Substitutions in a nanobody designed against a Streptomyces tetratricopeptide repeat protein

Target, a Streptomyces tetratricopeptide repeat protein (possibly a single domain): TLVSRNNLAGAYQATGDLNRAIPLYEATLARCEQTLGPTHANTLVTRDNLAGAYEAAGDLDRAVALYEATLARCEQTLGPTHPDTLVTRDNLAGAYEAAGDLDRAVALYEATLARCEQTLGPTHPDTLTSRTILAHVQAAAQISTAIADALTEANRQPPS

Starting nanobody, numbered sequentially along the chain: DVQLVESGGGLVQPGGSLRLSCAASESIFRVRFMAWYRQGPGEQRELVAVILNSGTAIYADSVKGRFTISRDNAKNMVYLLMSNLRPEDTAVYYCNRFQKGPWGQGTQVTVSS

This is the structural model for those sequences.
Amino acid sequence: TLVSRNNLAGAYQATGDLNRAIPLYEATLARCEQTLGPTHANTLVTRDNLAGAYEAAGDLDRAVALYEATLARCEQTLGPTHPDTLVTRDNLAGAYEAAGDLDRAVALYEATLARCEQTLGPTHPDTLTSRTILAHVQAAAQISTAIADALTEANRQPPS
Amino acid sequence: DVQLVESGGGLVQPGGSLRLSCAASESIFRVRFMAWYRQGPGEQRELVAVILNSGTAIYADSVKGRFTISRDNAKNMVYLLMSNLRPEDTAVYYCNRFQKGPWGQGTQVTVSS
Repeated sequence: TLVSRNNLAGAYQATGDLNRAIPLYEATLARCEQTLGPTHANTLVTRDNLAGAYEAAGDLDRAVALYEATLARCEQTLGPTHPDTLVTRDNLAGAYEAAGDLDRAVALYEATLARCEQTLGPTHPDTLTSRTILAHVQAAAQISTAIADALTEANRQPPS
Repeated sequence: DVQLVESGGGLVQPGGSLRLSCAASESIFRVRFMAWYRQGPGEQRELVAVILNSGTAIYADSVKGRFTISRDNAKNMVYLLMSNLRPEDTAVYYCNRFQKGPWGQGTQVTVSS
């Protein structure tokens, strides 16, 4: 079944066998799109899983593109606060972080925290966790900026 | 939904150590954030530590240097190694996914002098 194929690809990915996981996810996704349609929950989950497999394989361009397309679809069909939409948003933020696009990652985590604070309140466990994640990514962004500035300065300095 | 079963709690003296385990009923490799939370008597749940699927760990200030979170995606396990335990660490400890899921029953950690 399509569910069984997705689960098998997940098992391969969990053990690090991306050479088997990715083609199986790709084939399963194609069938999900044809038989269930592009907005079906199982189709969206399979898209998210494939993007995660691309990310694990270091194919960050494909991971980001697929997460972006999937997030847009989730927001339109499920809404911006649906649990599946929130998961894909966090995954996209993580993919931006892995790709070194820390400004975009921070922006997404800022939006997540604001929503958690507004809908769940400041002391909710998810709000506390969201705040901790944002602080982590902000610290990483500050370090990355400092490194980029240092490299730019080194490239401008005359040879010693 | 994914069921999470916490274990490894117990009664320990100050300065002692415990290792908590969290067994997931389904694969957790695609869950970007797994976390340990704790809830003391009459208190709200608070975050203890978060671990990303990459292995990167983030800790609450109160446990930095004493606790270590880890995960084994192939075995669907999350762990919390607690060292140098203090009475204020007494709580029910819960494992859960960020933004999700029913809470398990937790595992009681009691640190008494």

Every structure and binding outcome described here came from computation, and nothing was measured experimentally.

Step 1. Changing I to T at position 58 (CDR2) and F to Y at position 98 (CDR3) of the starting nanobody gave a large predicted loss. I58 had rested against target T132 and H136, and F98 against target D90, T112, D126, T129, S130 and I133. The variant could not be placed reliably, so the cause remained unclear, and the starting design stayed as the current lead.

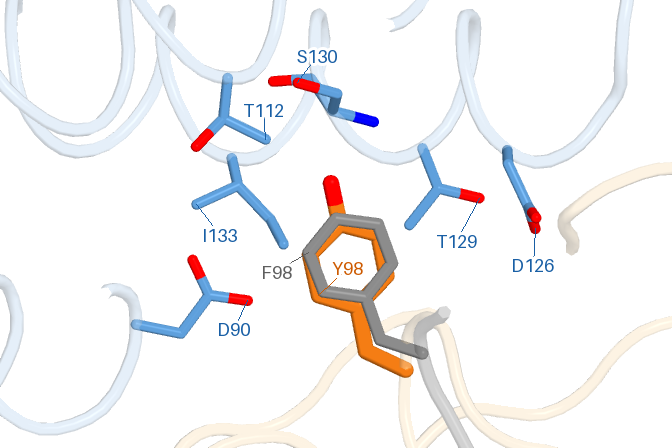
F to Y at position 98 near target D90, D126 and S130, with the old side chain gray, the new one orange and target residues blue. Here and below, any dashes link polar atoms that lie close in one sampled model; a bond that most other predictions lack is treated as absent in the text.

Step 2. R to N at position 30 (CDR1), with F to H at position 98, brought a predicted gain and became the current lead. R30 had only grazed the target, whereas N30 hydrogen-bonded to target Q13 and N49. H98 covered less surface than phenylalanine but stayed against target D126, T129 and S130, adding a hydrogen bond to S130. Both side chains seemed suited to their polar surroundings, although their contributions could not be separated.

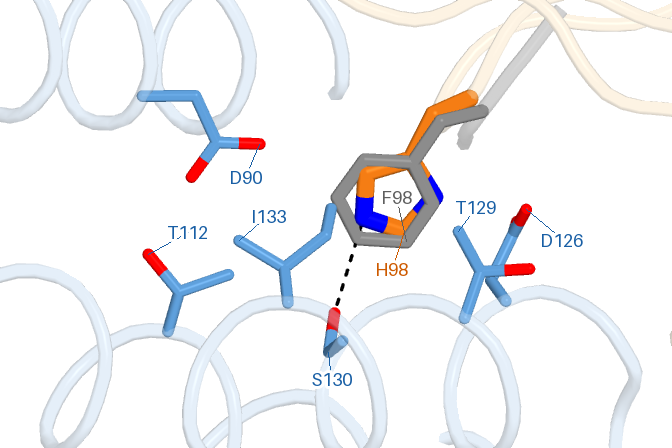
F to H at position 98, with target D126, T129 and S130.

Step 3. A further predicted gain followed M to L at position 34 (CDR1) and Q to F at position 99 (CDR3), and both were carried forward. Neither residue at position 34 made lasting contact with the target. Q99 had touched target L86 and V87; F99 lay across target L86, D90, T112, C116 and D126, preserving the hydrogen bond from its backbone to D126. The ring plausibly filled this partly nonpolar patch better, though an indirect effect of L34 was not excluded.

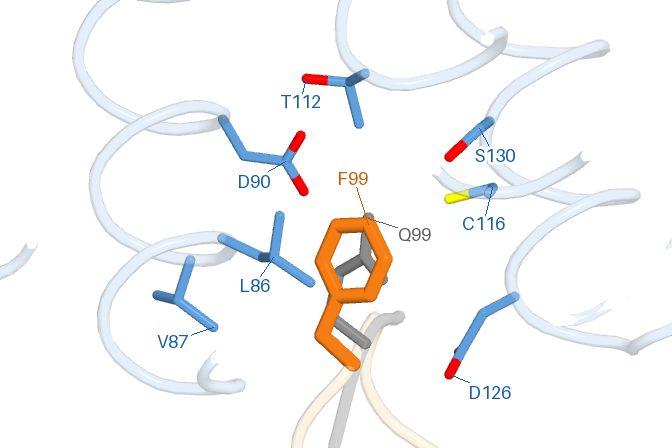
Q to F at position 99, with target L86, D90, T112 and C116.

Step 4. Substituting F to L at position 29 (CDR1) left predicted binding essentially unchanged and was not adopted. Leucine met target Q13 and A14 just as phenylalanine had, suggesting that these contacts did not require an aromatic ring.

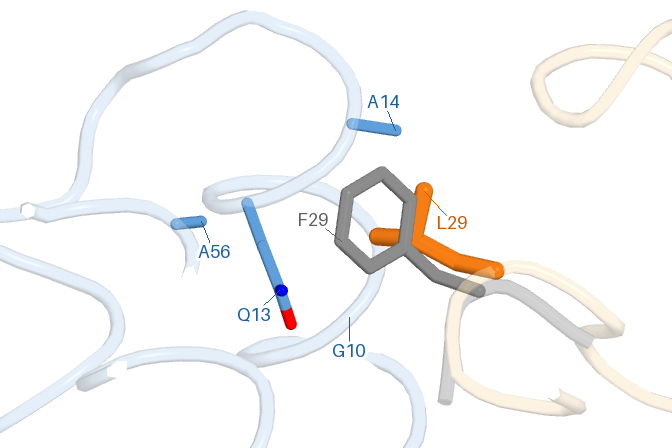
F to L at position 29, with target Q13 and A14.

Step 5. N to Y at position 30 and R to N at position 97 (CDR3) together produced a predicted loss and were discarded. In the current lead, N30 hydrogen-bonded to target Q13 and Y25. Tyrosine still touched target N49 but made neither bond, perhaps because its hydroxyl sat too far from the backbone. Position 97 was marginal to the interface with either residue, so the missing bonds offered the more direct explanation.

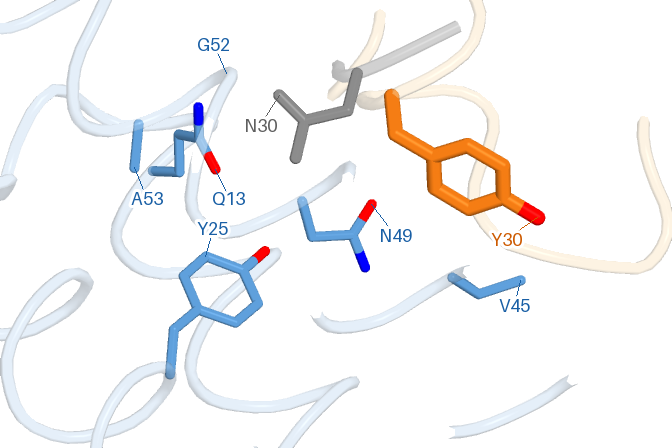
N to Y at position 30, with target Q13, Y25 and N49.

Step 6. The predicted loss was large for N to T at position 30 combined with R to H at position 32 (CDR1), and neither was kept. R32 had formed a salt bridge with target E55, hydrogen-bonded to target Y67 and N91, and lain against target G94. The shorter, mostly uncharged histidine retained only the Y67 bond and contact with N91. T30 bonded to target N49 in place of Q13 and Y25, so either substitution could have contributed.

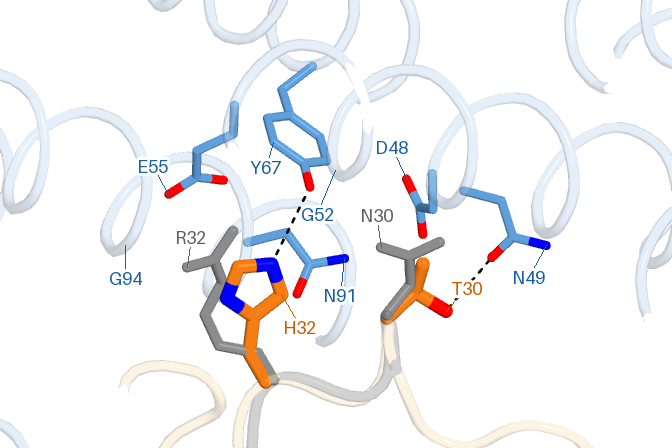
R to H at position 32 and N to T at position 30, with target N49, E55, Y67 and N91.

Step 7. Pairing R to S at position 32 with F to D at position 99 led to a large predicted loss, and the current lead stood. No dependable model of the complex emerged. Serine presumably could not replace the arginine's bridge to target E55, while aspartate would have put a negative charge where the ring had met target D90 and D126.

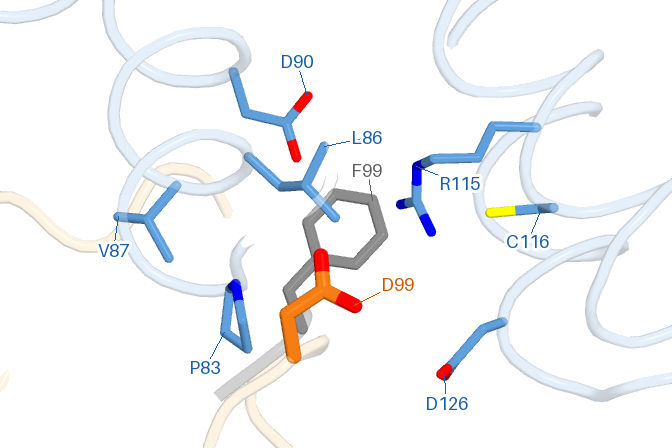
F to D at position 99, with target L86, D90 and D126.

Step 8. T to S at position 56 (CDR2) made no appreciable predicted difference and was not retained. Threonine only brushed target H136 and serine had no consistent partner, as expected for a position at the edge of the interface.

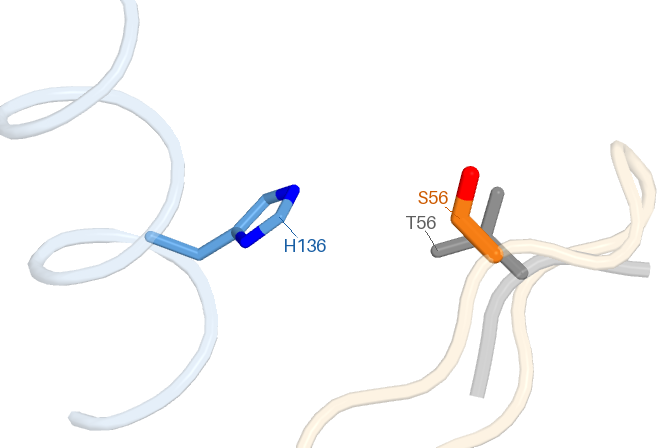
T to S at position 56, with target H136.

Step 9. F to G at position 99 and K to Y at position 100 (CDR3) caused a large predicted loss and were dropped. Glycine kept the backbone hydrogen bond to target D126 but gave up all of the ring's packing. K100 had lain along target P83 and V87 and formed a salt bridge with target D84; the uncharged tyrosine scarcely reached P83. Nonpolar contact and a charge pair thus disappeared together.

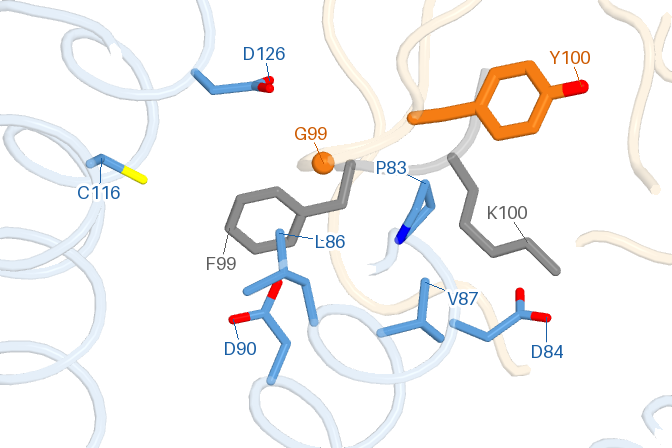
F to G at position 99 and K to Y at position 100, with target P83, D84, L86 and V87.

Step 10. Combining T to S at position 56 with F to G at position 99 gave a predicted loss, leaving the current lead in place. Again, S56 made no steady contact and G99 kept only its backbone bond to target D126. Since S56 alone had been neutral, the missing ring was the likely cause. The deeper loss in step 9 suggested that K100 also mattered.

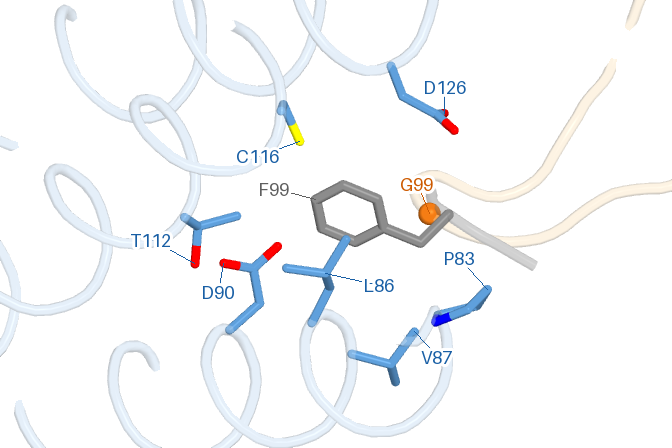
F to G at position 99, with target L86, T112, C116 and D126.

Step 11. A predicted loss resulted from N to R at position 30 with F to H at position 33 (CDR1), and the pair was set aside. The restored arginine touched target N49 but lacked the asparagine's bonds to target Q13 and Y25. H33 kept the phenylalanine's contacts with target D90, Y109 and I133 and added a hydrogen bond to D90. The contacts therefore pointed toward position 30, without ruling out a cost from the more polar ring at 33.

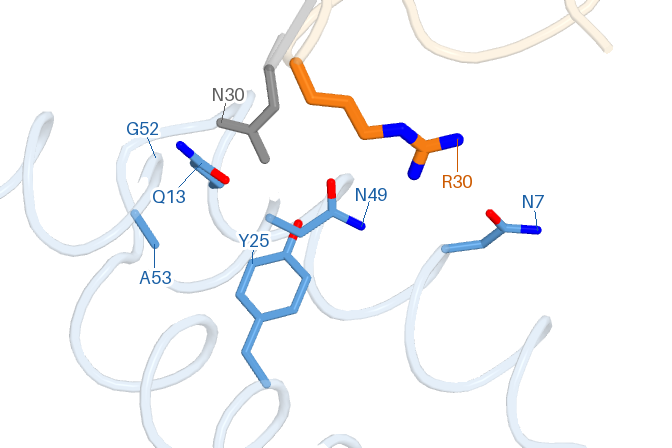
N to R at position 30, with target Q13, Y25 and N49.

Step 12. F to S at position 29 yielded a predicted gain and became the current lead. Phenylalanine had leaned on target Q13 and A14, whereas serine settled against target G10 and Q13 and hydrogen-bonded to the G10 backbone. Because leucine had changed little, the benefit probably came from a small hydroxyl-bearing side chain reaching the backbone that glycine leaves accessible.

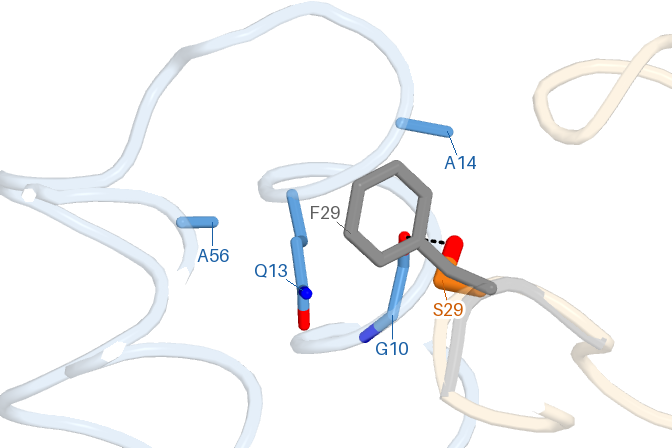
F to S at position 29, with target G10, Q13 and A14.

Step 13. With R to E at position 32 and I to L at position 58, the predicted loss was large, and both were rejected. The variant had no trustworthy placement on the target. Glutamate would have faced target E55 with a like charge, making repulsion a plausible cause. Whether leucine could replace isoleucine against target T132 and H136 remained unresolved.

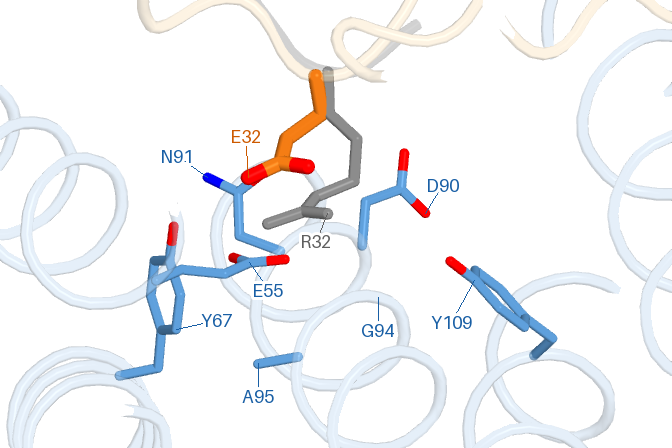
R to E at position 32, overlaid on the earlier design's pose, with target E55, Y67 and N91.

Step 14. On its own, R to T at position 32 gave a predicted loss and was not kept. Threonine held a hydrogen bond to target N91 but lost the salt bridge to target E55, the bond to Y67 and the packing against N91 and G94. This isolated the arginine's contribution and, consistent with the histidine, serine and glutamate variants, suggested a need for both length and positive charge.

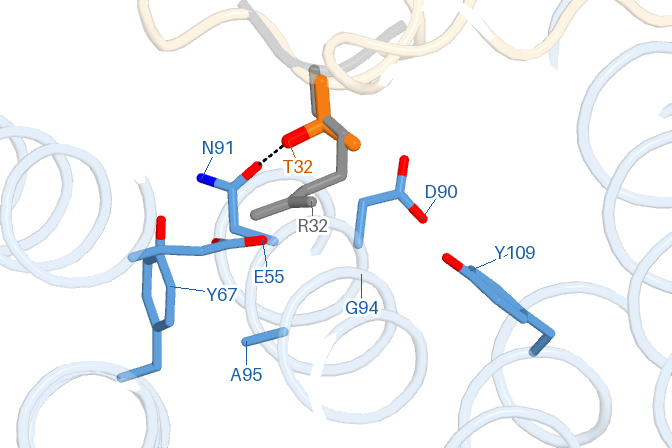
R to T at position 32, with target E55, Y67, N91 and G94.

Step 15. Predicted binding held level when T to S at position 56 was applied to the current lead, which remained unchanged. As before, only a glancing contact with target H136 was removed.

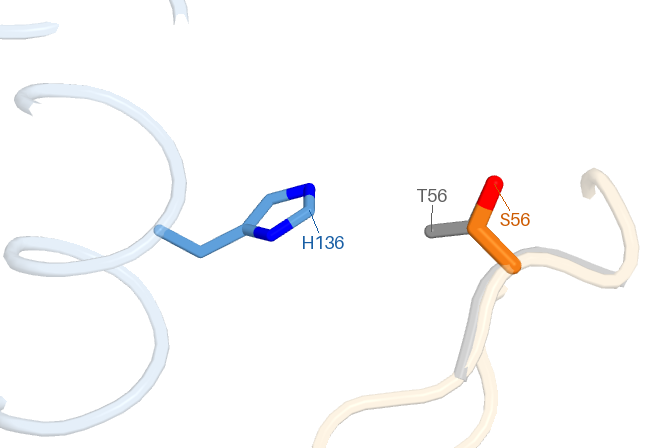
T to S at position 56, beside target H136.

The best design was that of step 12, which carried S29, N30, L34, H98 and F99 and showed a large predicted gain over the start, with a confidently modelled interface.

Final nanobody: DVQLVESGGGLVQPGGSLRLSCAASESISNVRFLAWYRQGPGEQRELVAVILNSGTAIYADSVKGRFTISRDNAKNMVYLLMSNLRPEDTAVYYCNRHFKGPWGQGTQVTVSS

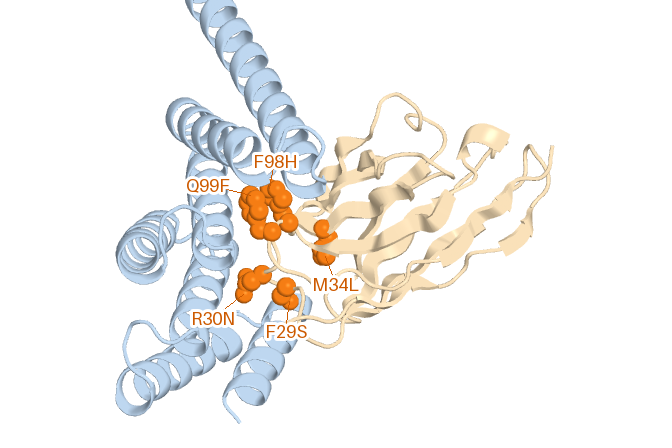
The final complex, with the target pale blue, the binder pale orange and side chains differing from the start shown as orange spheres.

Overall, the predictions favored a CDR1 with short polar side chains at 29 and 30: serine for the backbone of target G10, and asparagine for target Q13, Y25 and N49. At 32 they favored arginine, spanning target E55, Y67 and N91. In CDR3, the preferred combination was histidine at 98 bonding to target D90, D126 and S130, phenylalanine at 99 covering target L86, V87, T112 and C116, and lysine at 100 pairing with target D84. The evidence for positions 30 and 98 to 100 came from paired substitutions and was less direct.

Nanobody F33 and I58 supplied further packing and were never varied alone. Framework residues Y37, Q44, R45, L47 and W103 contacted the target between T123 and T132 but went untested, while position 56 accepted threonine or serine. The predictions argued against bulky residues at 30, shorter or acidic residues at 32, and removal of the ring at 99 or the positive charge at 100.